Biochemist: The target is ferrous iron transport protein A from Sphingomonas.

Target sequence: MHDADALLDRPRELGARTSVCRADGTDVPVRLRLLGYDNCEFESDYPFAIGDRVSIRLYRMGYIRARVTVRQGNVVEAEFVKDCPV

Starting binder: SPSDWARVKLEAGGKRLFMAMPKENVASESDARELLNLFISEDFSVEKIEDGNIRRYIFRSKSGNVTFIIIED

Structural biologist: Every structure and every effect on binding here is computed, not measured, and reflects how a prediction model judges the interface.

Biochemist: The first step is A12F/M21L/N37W. Binder A12 touches target L8, M21 lies against target Y59 and G62, and N37 has a backbone hydrogen bond to target R12. Do these edits make the modelled binder stickier?

Structural biologist: No, far less sticky by prediction, with no reliable placement on the target. The new rings may be too bulky, but no single edit can be blamed. The starting design remains the incumbent, on which the next step builds.

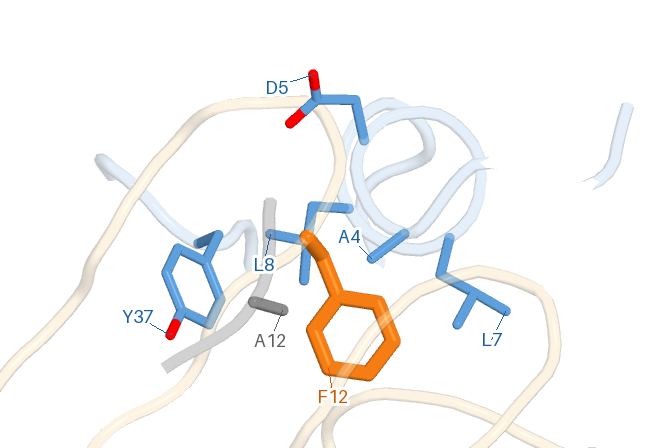
A12F is overlaid on the earlier pose, with the old side chain gray, the new one orange and target A4, D5, L7, L8 and Y37 blue. Throughout, dashed lines are the polar contacts of just the one model drawn; only those that persist from model to model count as bonds in the text.

Biochemist: Next is G13Y/E34Y/L35Y. Binder G13 grazes target A4 and D5, while the binder's helix residues E34 and L35 meet target Y59, E34 with a hydrogen bond. Is this variant predicted to bind more tightly than the incumbent?

Structural biologist: No, predicted binding is much weaker, and the binder's position is uncertain. Tyrosines on the helix might crowd target Y59.

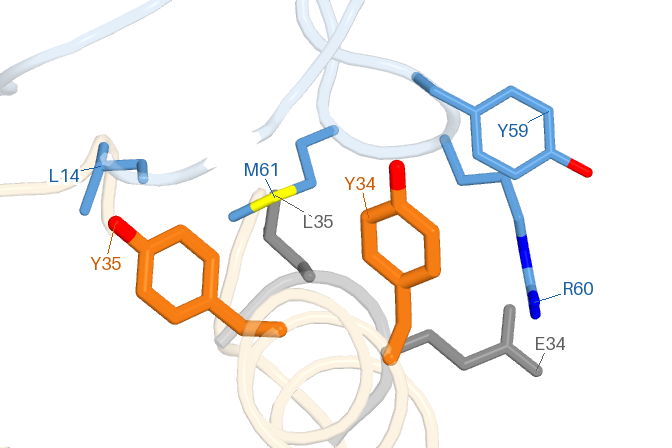
E34Y/L35Y is shown with target L14, Y59, R60 and M61.

Biochemist: In R7Q/A12L/K62E, the original R7 touches target C84, A12 touches target L8, and K62 brushes target H2. What happens to computed affinity?

Structural biologist: It falls sharply, and no dependable complex emerges. Binder position 12 is enlarged again, which may mean space there is tight.

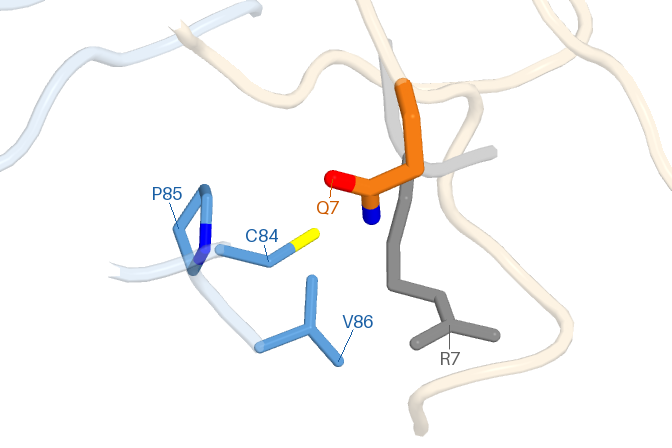
R7Q is overlaid on the earlier pose beside target C84, P85 and V86.

Biochemist: Take E34D/F39M/S63R. Binder E34 bonds to target Y59, F39 rests on target L35 and I64, and S63 pairs backbones with target D3 and touches L7. Does predicted binding weaken or strengthen?

Structural biologist: It weakens greatly, leaving no trustworthy contacts to inspect. Aspartate may fall short of target Y59, and methionine may fill the hydrophobic patch less well than a ring.

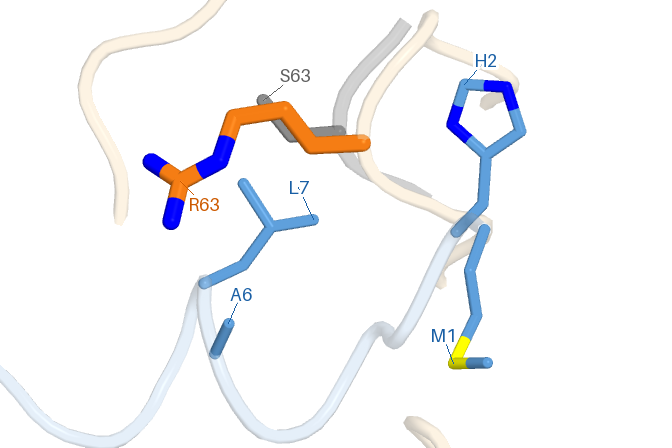
S63R is shown with target M1, H2, A6 and L7.

Biochemist: F39A/S63T/N65D revisits binder F39, on target L35 and I64, and S63, by target D3 and L7. Binder N65 skims target A4 and L7. Is this expected to be stickier?

Structural biologist: No, it is expected to be far less sticky, with no settled docking. Removing the F39 ring plausibly leaves a cavity, though the other edits could contribute.

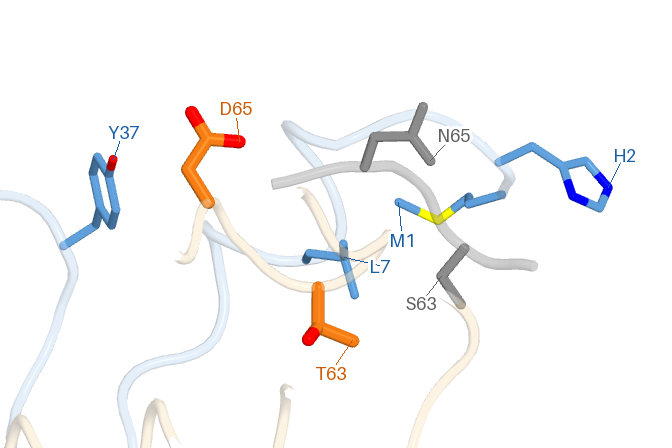
S63T/N65D is overlaid on the earlier pose beside target M1, H2, L7 and Y37.

Biochemist: Now E11L/A12F/E34D. Binder E11 has a backbone hydrogen bond to target Y37, while A12 and E34 meet target L8 and Y59, respectively. Is modelled binding tighter than the incumbent's?

Structural biologist: No, it is much weaker, and the arrangement is unresolved. A12F and E34D both recur from losing steps, making them suspects without isolating either.

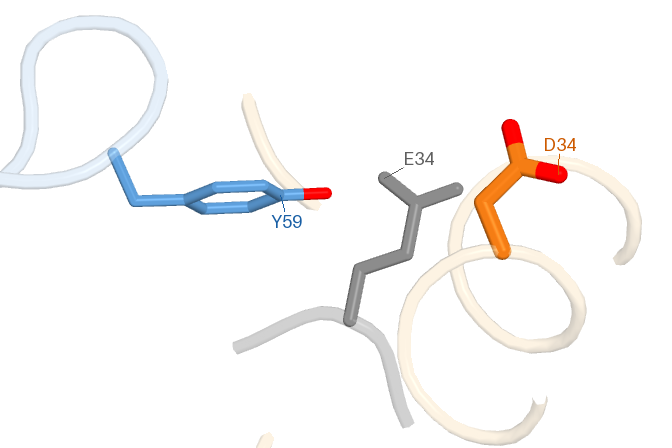
E34D is overlaid on the earlier pose beside target Y59.

Biochemist: With M19V/P22I/N25Q, the original M19 contacts target L58 and I64, P22 contacts target M61, and N25 hydrogen-bonds to target R60. What does this do to predicted affinity?

Structural biologist: It lowers it steeply, and no convincing fit appears. Replacing proline and lengthening asparagine could disturb the turn out of the binder's second strand.

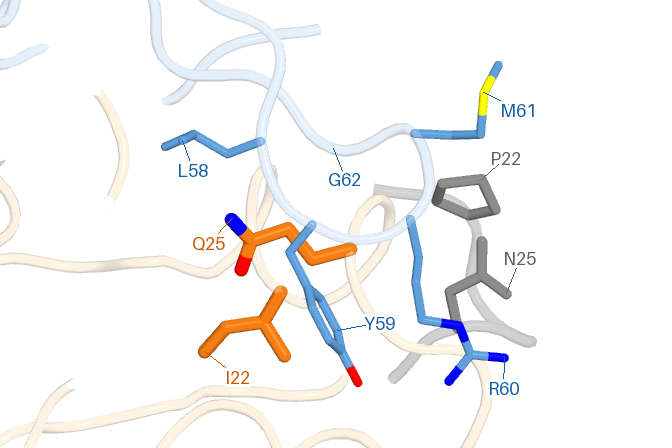
P22I/N25Q is overlaid on the earlier pose beside target L58, Y59, R60, M61 and G62.

Biochemist: L10T/L38S alters binder L10, which lies on target Y37 and has a backbone hydrogen bond to it, and L38, which leans on target Y59. Does computed binding weaken or strengthen?

Structural biologist: It weakens severely, with no clear binding mode. Small polar side chains probably cover those aromatic rings less well than leucines.

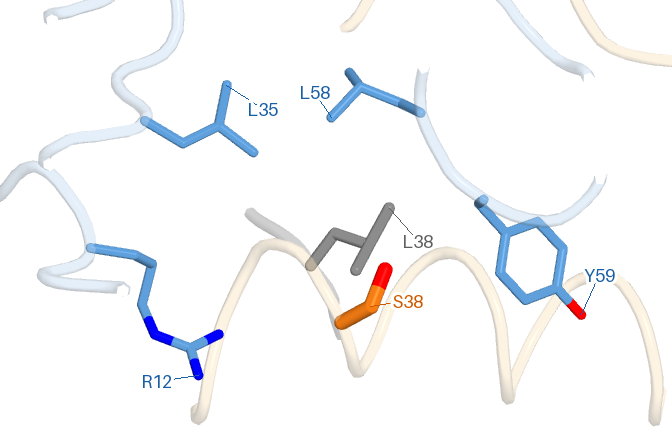
L38S is overlaid on the earlier pose beside target R12, L35, L58 and Y59.

Biochemist: Consider W5Y/A20E. Binder W5 and A20 both touch target Y63; A20 also pairs backbones with it and contacts target P85. Is the modelled binder stickier?

Structural biologist: No, less sticky in the model. Both positions keep their hold on target Y63, and E20 adds a hydrogen bond to it and a salt bridge to target R65. Nearby contacts rearrange: binder M21 trades target Y59 for M61, P22 leaves target M61, and N25 loses a hydrogen bond to target R60. The polar gains may not repay those losses and the cost of taking a charge out of water.

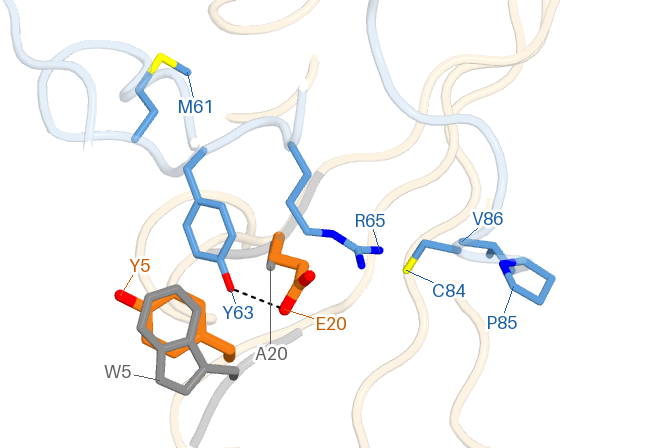
W5Y/A20E is shown with target M61, Y63, R65, C84, P85 and V86.

Biochemist: Next is G13E/L17A. Binder G13 grazes target A4 and D5, and L17 sits against target Y37, I64 and F80. Is this predicted to bind more tightly than the incumbent?

Structural biologist: Yes, predicted binding is tighter, and this becomes the incumbent. The binder shifts, with A17 keeping only target F80 while E13 and A12 settle against target Y37. Binder M21 gains target M61, although K15 loses its salt bridge to target D38 and L10 its backbone bond to target Y37. A smaller residue 17 may allow better seating around that tyrosine, but the edits cannot be credited separately.

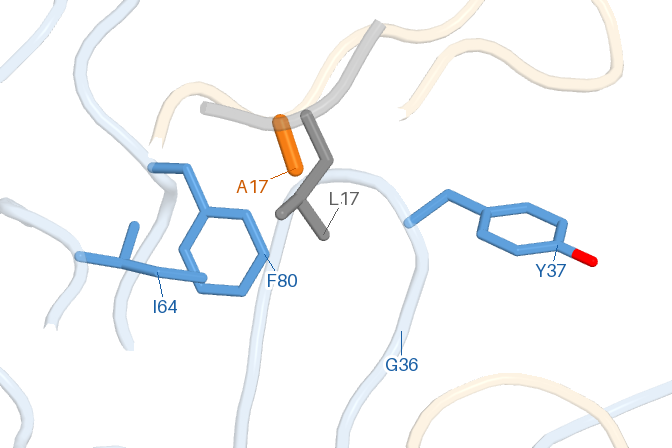
L17A is shown with target G36, Y37, I64 and F80.

Biochemist: On that background comes L38V/S41H. Binder L38 now touches target M61, and S41 just reaches target L8 and R12. What happens to expected affinity?

Structural biologist: It drops a long way, and the docking becomes uncertain. Valine may lack leucine's reach, as serine might have, or histidine may not fit.

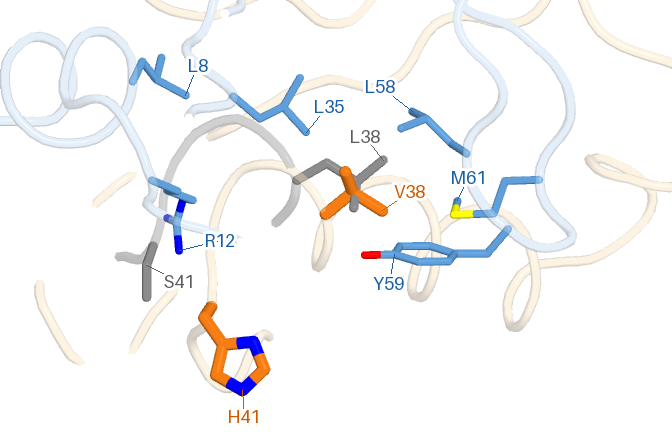
L38V/S41H is shown with target L8, R12, L35, L58, Y59 and M61.

Biochemist: For A12I/F39Q/E42Q, binder A12 rests on target Y37, F39 covers target L35, G36 and Y37, and E42 brushes target L8. Does predicted binding weaken or strengthen?

Structural biologist: It weakens greatly, with no reliable complex. Crowding at binder position 12 and a polar amide replacing the F39 ring are both plausible causes.

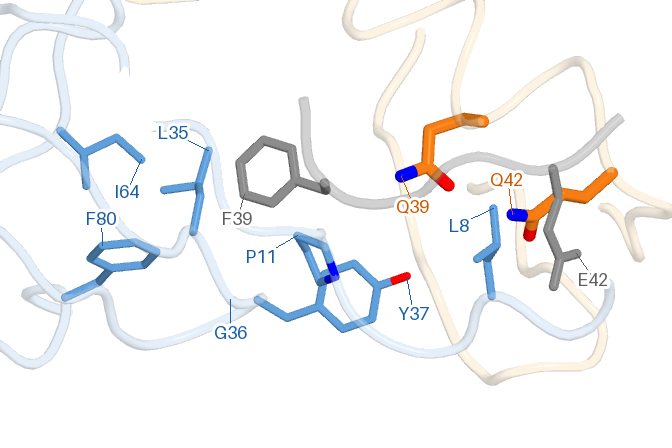
F39Q/E42Q is overlaid on the earlier pose beside target L8, P11, L35, G36, Y37, I64 and F80.

Biochemist: In R7W/A12L/L38R, binder R7 starts against target C84 and V86, A12 against target Y37, and L38 against target M61. Is the result predicted to be stickier?

Structural biologist: No, far less sticky by prediction, and it cannot be placed with confidence. Every edit adds bulk, and arginine may bring charge to a hydrophobic contact.

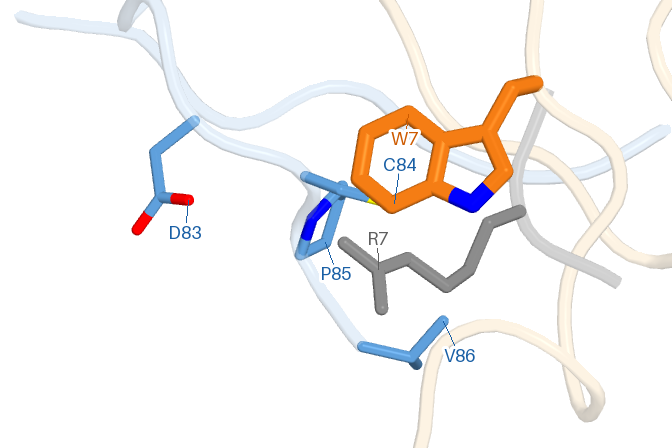
R7W is overlaid on the earlier pose beside target D83, C84, P85 and V86.

Biochemist: F18R/S41L changes binder F18, which lies along target K82, D83 and C84, and S41, which skims target L8 and R12. Is computed binding tighter than the incumbent's?

Structural biologist: No, it is much weaker, with no well-defined arrangement. Arginine sacrifices the aromatic face and might repel target K82, though S41L could also matter.

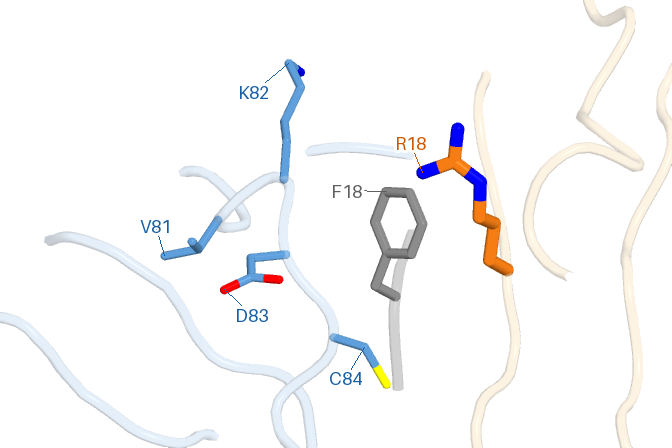
F18R is overlaid on the earlier pose beside target V81, K82, D83 and C84.

Biochemist: Take W5Y/F18Y/A20S. Binder W5 touches target Y63, F18 spans target K82 to C84, and A20 meets target Y63 and P85. What does this do to modelled affinity?

Structural biologist: It lowers it sharply. The contacts with target Y63 survive, but binder Y18 and R7 lose target C84, and S20 loses target P85. These modest changes do not explain so large a drop. W5Y has now appeared in two losing steps, so tryptophan's broader ring may matter.

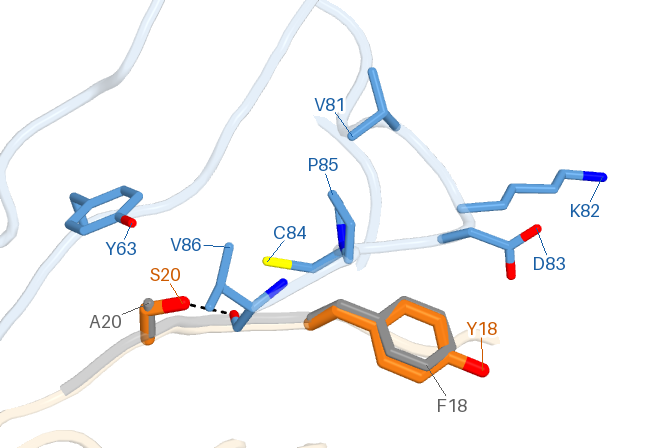
F18Y/A20S is shown with target Y63, V81, K82, D83, C84, P85 and V86.

Biochemist: Now K9I/M19I/A20Y. Binder K9 has no persistent target contact, M19 touches target L58 and I64, and A20 meets target Y63 and P85. Does predicted binding weaken or strengthen?

Structural biologist: It strengthens greatly, making this the incumbent. Binder Y20 keeps the backbone pairing with target Y63, lies against target Y63 and R65, and hydrogen-bonds to target R65 and D83. Binder I19 retains target I64, while I9 makes no lasting contact. Tyrosine plausibly suits this site by offering both a broad ring and a polar tip, and the isoleucines may stabilize the binder's strands, but their shares are unknown. Binder R7 and F18 lose target C84 here too, so that contact seems dispensable.

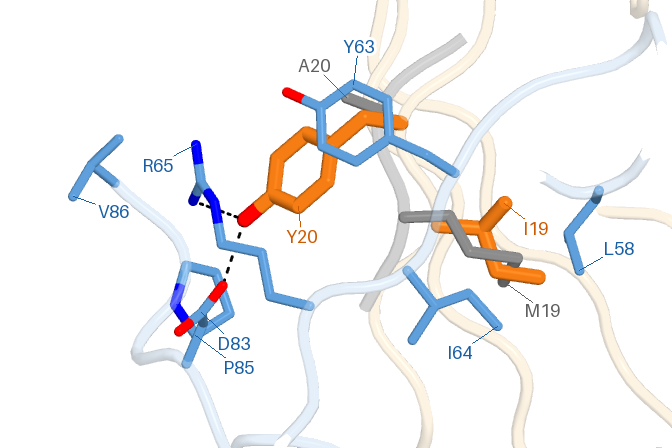
M19I/A20Y is shown with target L58, Y63, I64, R65, D83, P85 and V86.

Biochemist: Next is K15R/A17V/E42P. Binder K15 touches target Y37 and D38, A17 touches target F80, and E42 has no regular partner on the target. Is this expected to be stickier?

Structural biologist: No, the prediction is far less sticky. Binder R15 forms a salt bridge with target D38, and V17 reaches target Y37, I64 and F80, as leucine did. However, binder E13 loses target Y37, and F18 and Y20 lose target D83. Bulk at position 17 may undo the favorable seating, though proline could also distort its loop.

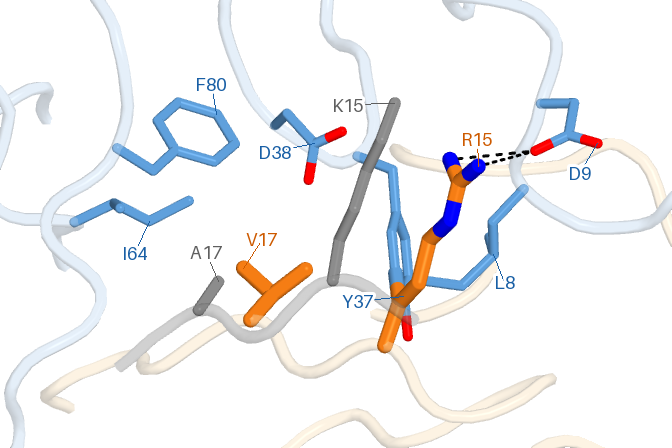
K15R/A17V is shown with target L8, D9, Y37, D38, I64 and F80.

Biochemist: Which design is best overall?

Structural biologist: The one carrying K9I/G13E/L17A/M19I/A20Y, which has a confidently modelled interface and is predicted to bind far better than the start.

Its sequence: SPSDWARVILEAEGKRAFIYMPKENVASESDARELLNLFISEDFSVEKIEDGNIRRYIFRSKSGNVTFIIIED

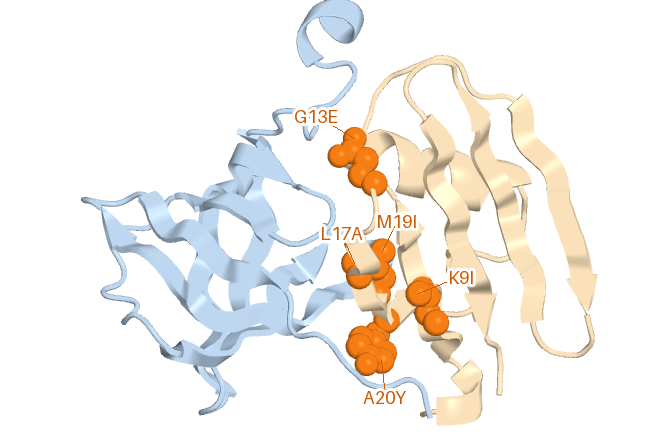
The whole final complex is shown with the target pale blue, the binder pale orange and side chains that differ from the start as orange spheres.

Biochemist: What does this target want from a binder?

Structural biologist: The predictions favor an interface built on the binder's second strand: a small alanine at 17 against target F80, phenylalanine at 18 along target K82 and D83, hydrophobic isoleucine at 19 on target I64, and tyrosine at 20, pairing backbones with target Y63 and reaching target R65 and D83.

Around that strand, they favor binder W5 on target Y63, and binder L10, A12, E13 and K15 surrounding target Y37. The helix supplies large hydrophobic side chains, with binder L38 on target L58, Y59 and M61, and binder F39 on target L35 through Y37.

They disfavor enlarging binder A12 or A17, shrinking L10, L38 or F39 or making them polar, and replacing W5, F18 or E34. A new salt bridge is no guarantee of improvement. Since the edits all come in groups, each preference for a single position remains an inference.